Side-chain changes in a minibinder modelled against ribosomal protein L22e

The starting design was a 78-residue minibinder that rested two helices against ribosomal protein L22e from Pucciniales, or possibly one domain of that protein.

Target sequence: MTSKAAVSHKFFVDFKKPASDGVFDGPAFEKFLHDRIKVDGRAGQLGDKIKIQSEGVHKLSVSSTIPFSKRYLKYLTKKFLKKHQIRNYIRVIASSKNTYELRYFLVDEPDAEEEDDA

Starting binder sequence: SEEERRKRIRRVMEKALEFVEEASDPLVKHIEDFRKKVESSGNVSKEDVAEFVAQIILDIKIILLFHRIYMELKEKLQ

Modelled complex:
């Protein structure tokens, strides 16, 4: 099923909890990523190199055949949270090697921040 | 231990109340800013009103969300 015809980076952002609570707009986040990710110095022109796909109302994936880091995705996610004035309440946590999860900032340990320091 | 669990719950409850307070200040400011826009311009578009309403709804949703979290945890401590 996996093909080596195109080098692929695939990352996920899981926003199930805040979206189900009505404080996170998944479609707006997808549009934000489309508009902000640069390919060949041009934002909003992803072509075949970067593909953003919604996986229901609770997460999305970003696939890339060009260099695209998980940290860049985290940076953009934090930018979106800040733009929509919810950064104070929501933390971007690396829940697995290829996935960020949005969780509320409620004094639980931020395991994802420790992983991102690597 | 049960003591550590209850202490953790109380800390989360305290943080939830902190967020309620933090969201309340922007709510008032957003309303005041929009009132000033109406007063100074007299020309407020439908898009401006829609953006304002959406912002207020989000502010209220955040307040209600963290208040609900506080109440649910308070019930667990009984």
């Amino acid at each position: 099923m996996t093909s080596k015809a195109a080098v692929s980076h695939k990352f996920f952002v899981d926003f199930k909890k805040p979206a189900s609570d009505g404080v996170f707009d998944g479609p707006a986040f997808e549009k934000f990523l489309h508009d902000r990710i640069k390919v060949d110095g041009r934002a909003g022109q992803l072509g075949d190199k970067i593909k953003i796909q919604s996986e229901g109302v609770h997460k999305l994936s970003v696939s890339s055949t060009i260099p695209f880091s998980k940290r860049y995705l985290k940076y953009l996610t934090k930018k979106f949270l800040k733009k929509h004035q919810i950064r104070n309440y929501i933390r971007v946590i690396a829940s697995s090697k290829n996935t960020y999860e949005l969780r509320y900032f409620l004094v639980d340990e931020p395991d994802a921040e420790e992983e991102d320091d690597a | 231990s049960e003591e550590e669990r209850r202490k953790r719950i109380r800390r989360v409850m305290e943080k939830a109340l902190e967020f309620v307070e933090e969201a309340s200040d922007p709510l008032v400011k957003h309303i005041e800013d929009f009132r000033k826009k109406v007063e100074s311009s007299g020309n407020v578009s439908k898009e401006d009103v829609a953006e304002f309403v959406a912002q207020i709804i989000l502010d209220i949703k955040i307040i209600l969300l963290f208040h609900r979290i506080y109440m649910e945890l308070k019930e667990k401590l009984q």

On the binder's first helix, Val12, Lys15 and Phe19 gathered around target Leu106, with Phe19 also reaching target Tyr89 and Phe105. Binder Arg8 formed a salt bridge with target Asp108, and binder His30 a hydrogen bond with target Gln85. On the second helix, Leu58, Ile62, Leu65, Phe66 and Ile69 covered a largely hydrophobic surface comprising target Asp21, Val23, Tyr89, Tyr104 and Leu106.

All structures, and all gains or losses in binding, were computed rather than measured. Every mutation was made in the binder, and each trial was compared with the working design, the best found up to that point.

1. The first trial, p.Phe66Tyr/p.Ile69Leu, altered two second-helix residues that touched target Leu106; Phe66 also met target Tyr89 and Tyr104. Predicted binding deteriorated, and the starting design was retained. The variant could not be placed reliably on the target. A hydroxyl added to a hydrophobic contact may have been costly, but the altered branching at position 69 could also have contributed.

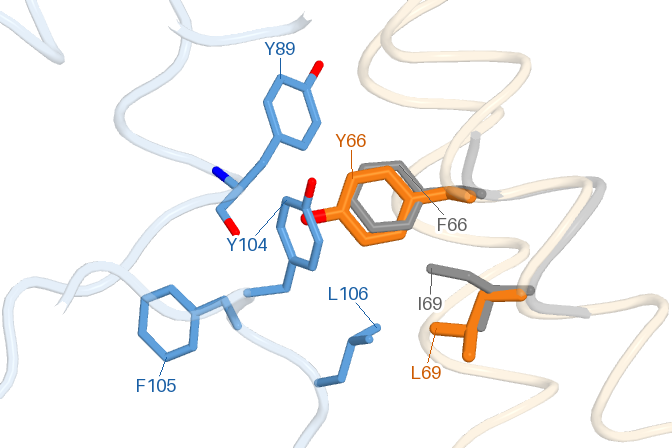
The p.Phe66Tyr/p.Ile69Leu variant laid onto the earlier pose, with old side chains gray, new ones orange and target Tyr89, Tyr104, Phe105 and Leu106 blue. Each close-up shows one of several predicted models, with close polar atoms joined by dashes; some don't hold up in repeat predictions, and the text doesn't count them.

2. In p.Val12Pro/p.Lys61Met/p.Phe66Trp, the valine had touched target Leu106, the lysine had grazed target Gly22 and Val23, and the phenylalanine had met target Tyr89, Tyr104 and Leu106. The mutations were predicted to destabilize the complex and were discarded. No dependable pose emerged. Proline interrupts helical hydrogen bonding and tryptophan needs extra room, so either was a plausible cause.

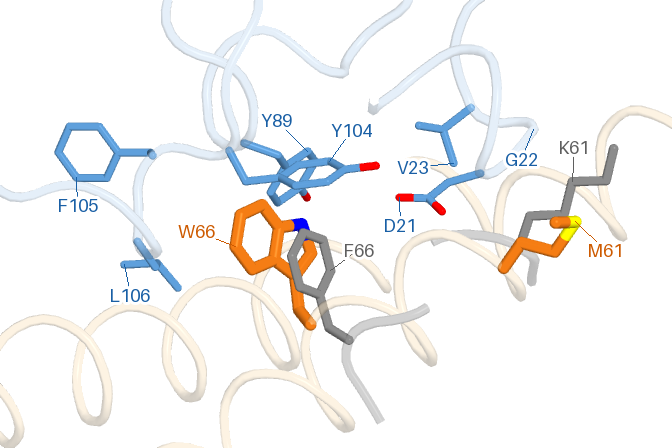
The p.Phe66Trp and p.Lys61Met mutations beside target Gly22, Val23, Tyr89, Tyr104 and Leu106.

3. The pair p.Val12Glu/p.Ile62Leu replaced a first-helix contact with target Leu106 and a second-helix contact with target Val23 and Tyr89. Computed binding went up, and this became the working design. Leu62 kept its partners, while Glu12 reached target Val107 as well as Leu106. Elsewhere, binder Phe19 gained target Asn88, Lys61 hydrogen-bonded to the target Gly22 backbone, and Ile69 shifted from target Leu106 to Tyr104. Both new residues favor helices more than their β-branched predecessors, which may have helped, though their contributions were not separated.

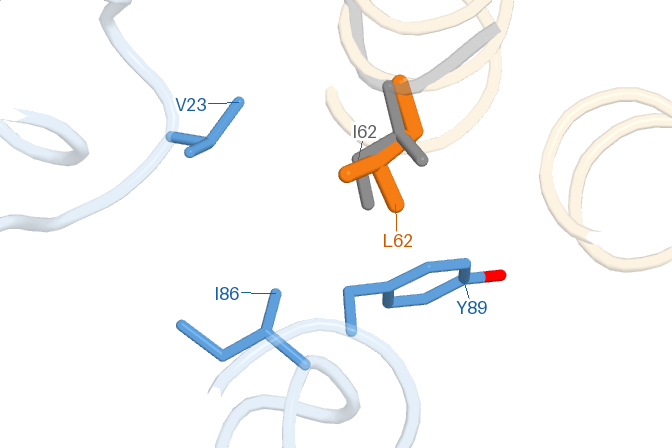
The p.Ile62Leu mutation beside target Val23, Ile86 and Tyr89.

4. Next came p.Phe19Trp/p.Glu22Ala/p.Lys61Gln. Phe19 had lain against target Asn88, Tyr89, Phe105 and Leu106, Glu22 against target Tyr89, and Lys61 had bonded to the target Gly22 backbone. Predicted binding fell sharply relative to the working design, which was kept. With no credible pose, crowding by the tryptophan could not be distinguished from lost contacts at the other two sites.

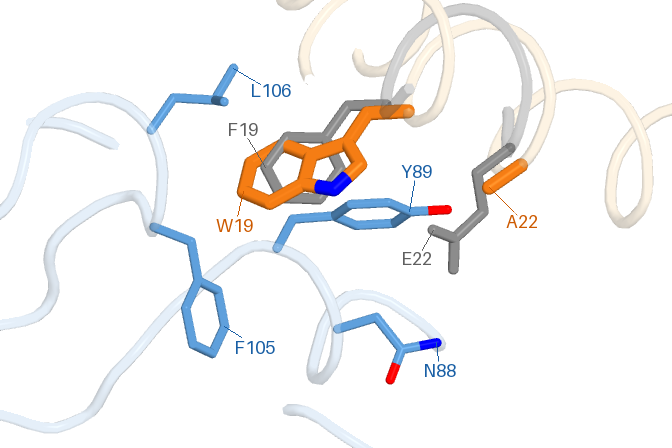
The p.Phe19Trp and p.Glu22Ala mutations beside target Asn88, Tyr89, Phe105 and Leu106.

5. The single mutation p.Glu22Ile changed a first-helix residue resting on target Tyr89. With it, modelled binding held about steady, and it was not adopted. Isoleucine touched the same ring, suggesting that this contact depended more on side-chain carbons than on negative charge.

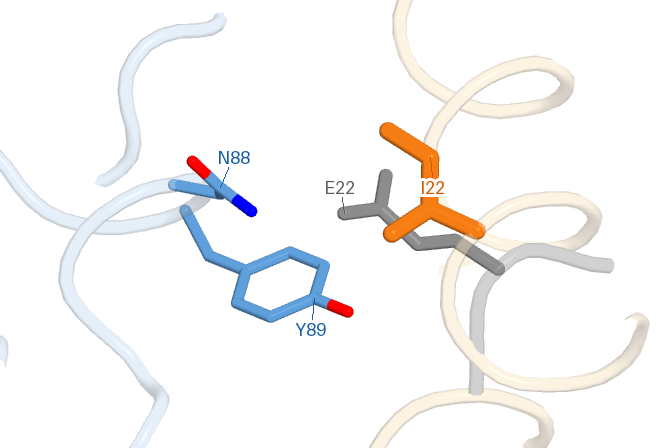
The p.Glu22Ile mutation beside target Asn88 and Tyr89.

6. In p.Lys15Arg/p.Ser45Thr/p.Asp48Thr, only the lysine had a steady target partner, Leu106; Ser45 lay in a loop and Asp48 in the second helix. The takeaway was little change in predicted binding, so the working design stood. Arg15 kept the contact and added a hydrogen bond to the target Phe105 backbone, while neither threonine engaged the target. The extra bond may merely have replaced one with water.

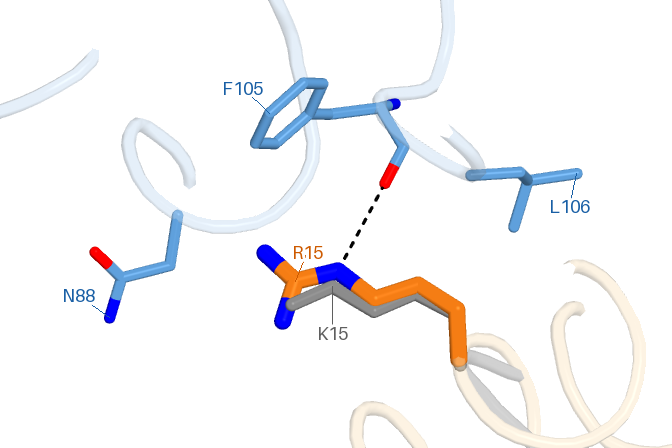
The p.Lys15Arg mutation beside target Asn88, Phe105 and Leu106.

7. The combination p.Lys15Arg/p.Phe19His/p.Leu58Phe involved both helices. Lys15 had touched target Leu106, Phe19 target Asn88, Tyr89, Phe105 and Leu106, and Leu58 target Val23 and Ile86. It was predicted to stabilize the complex, and all three mutations were carried forward. Arg15 lay against target Phe105 and Leu106, His19 met target Tyr89 and hydrogen-bonded to the Phe105 backbone, and Phe58 kept the leucine's partners. Binder Ile69 regained target Leu106, while Lys61 lost its backbone bond. Histidine's combination of a ring and polar nitrogens offered one explanation, although this trial did not isolate it.

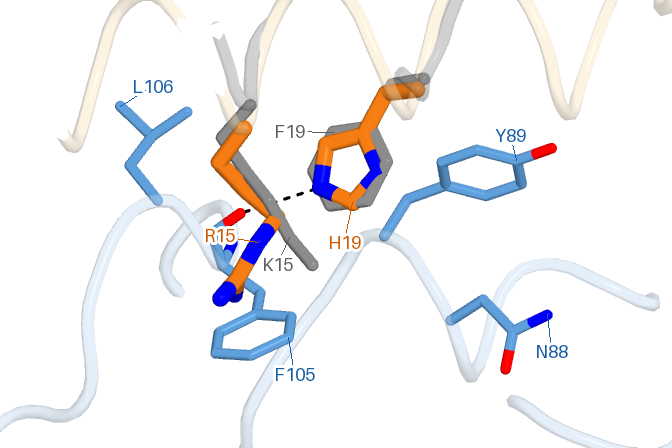
The p.Phe19His and p.Lys15Arg mutations beside target Asn88, Tyr89, Phe105 and Leu106.

8. The mutation p.Arg15Thr shortened a side chain lying against target Phe105 and Leu106. Computed binding stayed roughly where it was, and arginine remained. Threonine preserved both contacts and hydrogen-bonded to the target Leu106 backbone, so neither length nor positive charge appeared essential here.

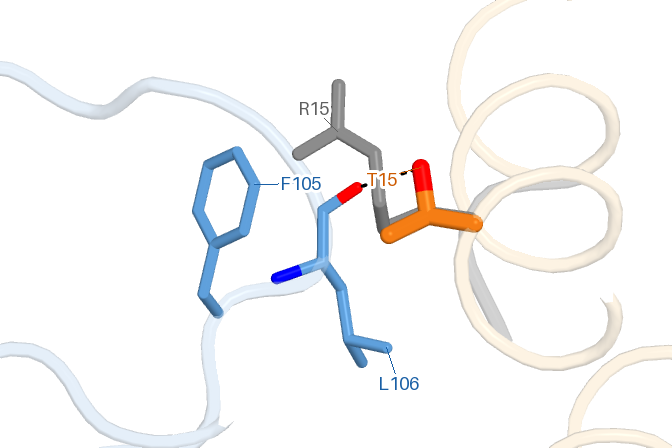
The p.Arg15Thr mutation beside target Phe105 and Leu106.

9. In p.Glu22Ile/p.Leu65Phe, the glutamate had touched target Tyr89, and the leucine had sat among target Asp21, Val23 and Tyr104. Against the working design, predicted binding deteriorated greatly, and the pair was dropped. No reliable pose was found. Because Ile22 had been tolerated alone, albeit in an earlier background, the likelier cause was a rigid ring that did not fit at position 65.

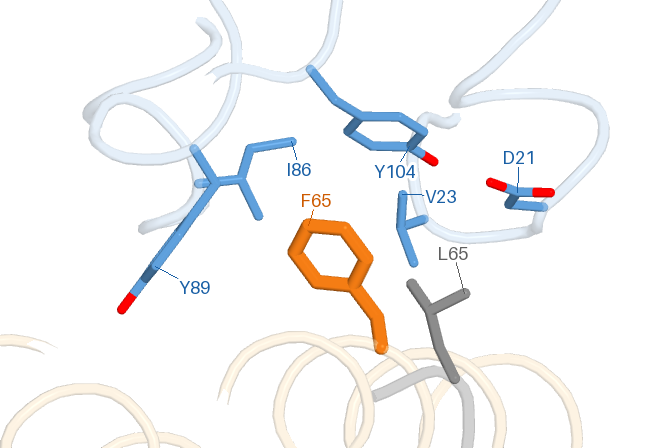
The p.Leu65Phe mutation beside target Asp21, Val23 and Tyr104.

10. The reversion p.His19Phe replaced the residue that touched target Tyr89 and bonded to the Phe105 backbone. With this change, modelled binding weakened markedly, and histidine was kept. Phenylalanine lay against target Tyr89, Phe105 and Leu106 but could not form the hydrogen bond, and binder Ile69 lost target Leu106. In this background, a well-placed polar ring seemed worth more than broader hydrophobic contact.

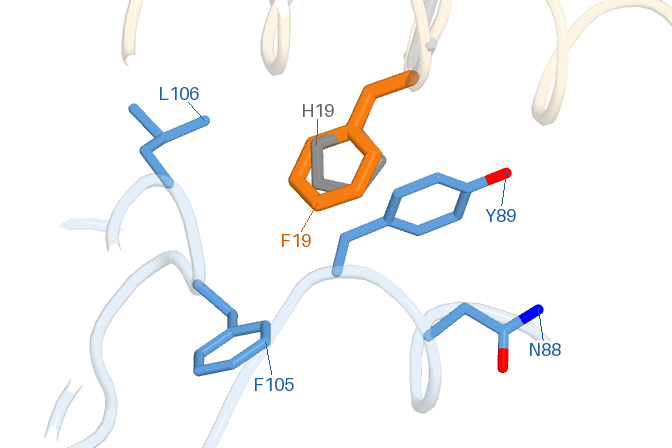
The p.His19Phe mutation beside target Asn88, Tyr89, Phe105 and Leu106.

11. In p.Glu22Arg/p.Arg68Asn, Glu22 had rested on target Tyr89, while second-helix Arg68 had formed a salt bridge with target Asp21 despite lying near the like-charged target Lys17. The result was poorer predicted binding, and neither mutation was retained. Arg22 touched target Asn88 and Tyr89, but Asn68 had no steady partner. The lost salt bridge may have outweighed any relief of repulsion, though the charge reversal at position 22 could also have mattered.

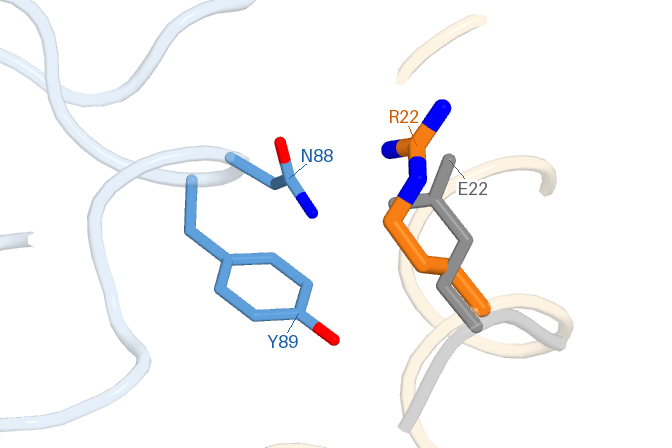
The p.Glu22Arg mutation beside target Asn88 and Tyr89.

12. The reversion p.Phe58Leu removed a ring lying against target Val23 and Ile86. It was computed to stabilize the complex and entered the working design. Leu58 touched target Ile86, and binder Lys61 recovered its bond to the target Gly22 backbone. The smaller side chain may have let the second helix settle better, implying that the gain in trial 7 had come despite Phe58.

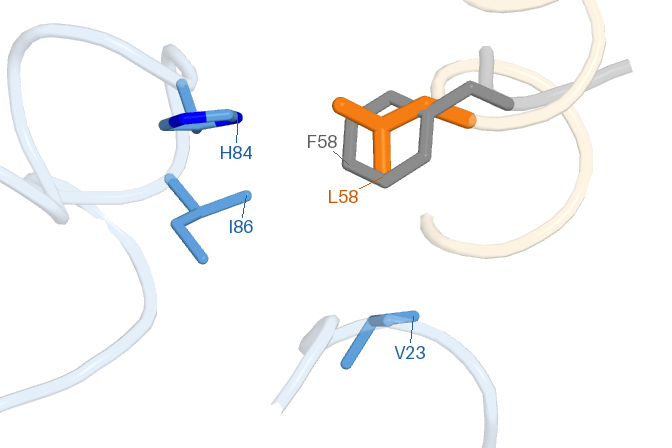
The p.Phe58Leu mutation beside target Val23, His84 and Ile86.

13. In p.Arg15Leu/p.Leu62Gln, the arginine had contacted target Phe105 and Leu106, and the leucine target Val23 and Tyr89. Predicted binding went down steeply, and the working design was unchanged. The variant had no trustworthy pose. Since position 15 had accepted several side chains, suspicion fell mainly on the polar amide introduced into the hydrophobic contact at position 62.

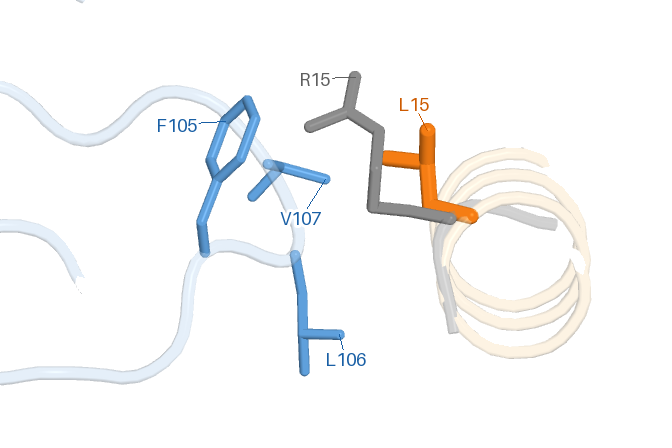
The p.Arg15Leu mutation, laid onto the earlier pose, beside target Phe105, Leu106 and Val107.

14. The set p.Glu12Asp/p.Glu22Ala/p.Leu65Glu altered residues touching, respectively, target Leu106, target Tyr89, and target Asp21, Val23 and Tyr104. Modelled binding was far poorer than for the working design, and the set was discarded. Its placement was uncertain. A carboxylate at position 65 would probably have repelled target Asp21, but the two shortened side chains may also have given up useful contact.

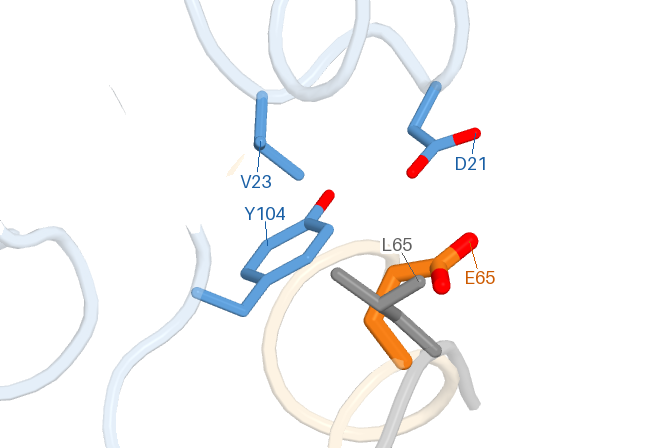
The p.Leu65Glu mutation beside target Asp21, Val23 and Tyr104.

15. The mutation p.Pro26Ala changed a first-helix residue with no steady target contact. With it, predicted binding improved, and it was carried forward. Alanine likewise stayed clear of the target, but binder His30 regained its hydrogen bond to target Gln85. Removing proline may have regularized the helix and repositioned His30, one turn away.

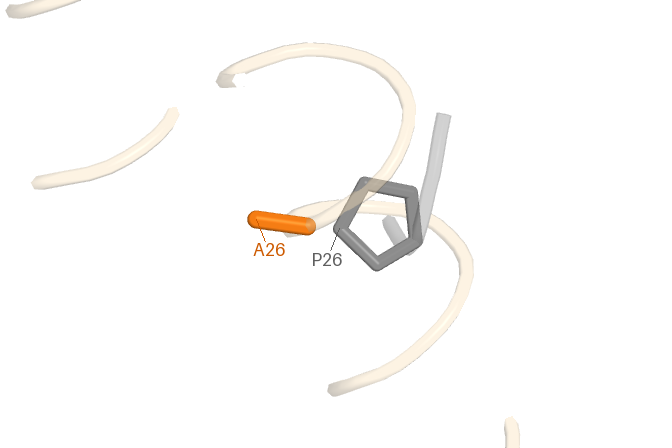
The p.Pro26Ala mutation, with no target residue close enough to be drawn.

16. In p.Arg8Phe, the original side chain, early in the first helix, by then only brushed target Val107. The takeaway was essentially steady predicted binding, and arginine stayed. Phenylalanine rested against target Val107, but the contact was perhaps too peripheral to matter.

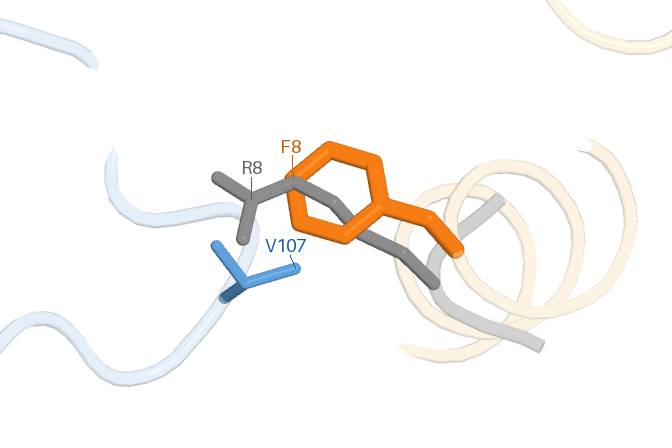
The p.Arg8Phe mutation beside target Val107.

17. The mutation p.Glu12Tyr replaced a residue lying against target Leu106 and Val107. It was predicted to destabilize the complex severely and was not kept. Tyrosine touched the same two residues, so the contacts did not explain the loss.

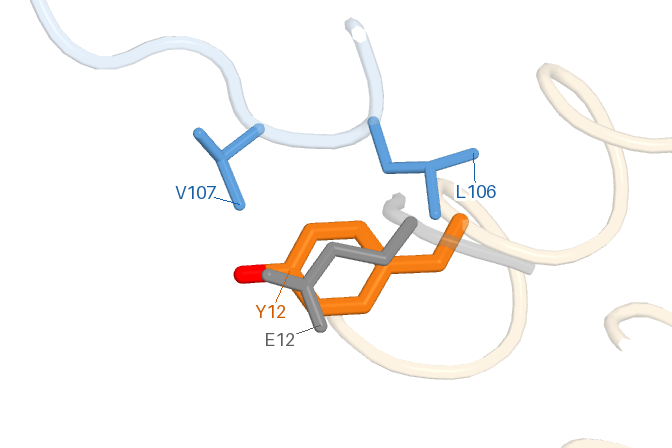
The p.Glu12Tyr mutation beside target Leu106 and Val107.

18. In p.Ala16Glu/p.Leu58Ala/p.Phe66Tyr, the alanine had grazed target Leu106, the leucine had touched target Val23 and Ile86, and the phenylalanine target Tyr89 and Tyr104. Computed binding dropped substantially, and the working design stood. No convincing pose was obtained. Added charge at position 16, lost packing at 58 and the hydroxyl at 66 were all possible causes.

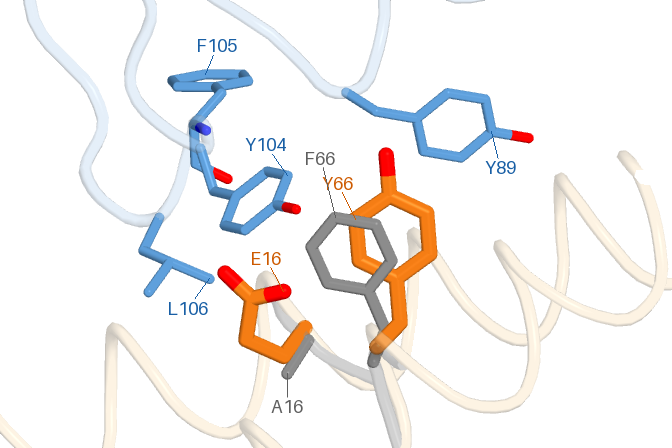
The p.Phe66Tyr and p.Ala16Glu mutations, laid onto the earlier pose, beside target Tyr89, Tyr104, Phe105 and Leu106.

The best design overall came from trial 15 and carried p.Val12Glu/p.Lys15Arg/p.Phe19His/p.Pro26Ala/p.Ile62Leu. Its interface was modelled with confidence, and its predicted binding was far better than that of the starting design.

Final binder sequence: SEEERRKRIRREMERALEHVEEASDALVKHIEDFRKKVESSGNVSKEDVAEFVAQIILDIKLILLFHRIYMELKEKLQ

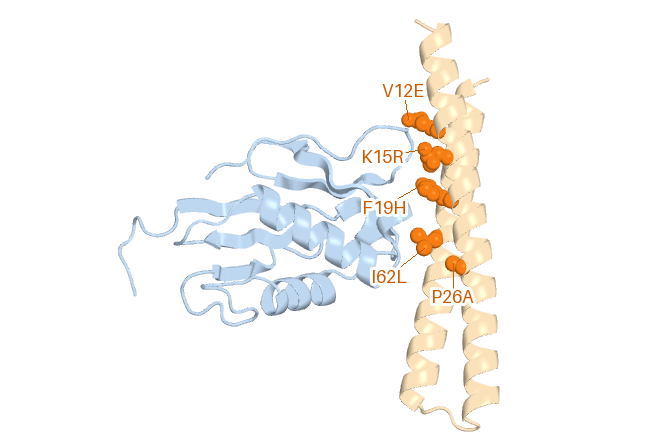
The final complex, with the target pale blue, the binder pale orange and side chains differing from the start as orange spheres.

The predictions favored a hydrophobic second helix, with leucines at binder positions 58, 62 and 65, Phe66 and Ile69 covering target Val23, Ile86, Tyr89, Tyr104 and Leu106. Polar contacts bordered this surface: binder His30 and Gln55 bonded to target Gln85, Lys61 to the target Gly22 backbone, and Arg68 to target Asp21. On the first helix, the predictions favored histidine at 19 to meet the target Phe105 backbone, alanine over proline at 26, and glutamate over tyrosine at 12. Binder Glu22 and Ala23 lay against target Tyr89, the latter also hydrogen-bonding to it through the backbone, while positions 8, 15 and 22 tolerated some variation.

The clearest choices to avoid were tyrosine at binder position 12 and phenylalanine at 19 or 58, each disfavored when tested alone. Larger or more polar residues at 62, 65 and 66, and the loss of Arg68, also accompanied weaker predicted binding, but only in combination with other mutations.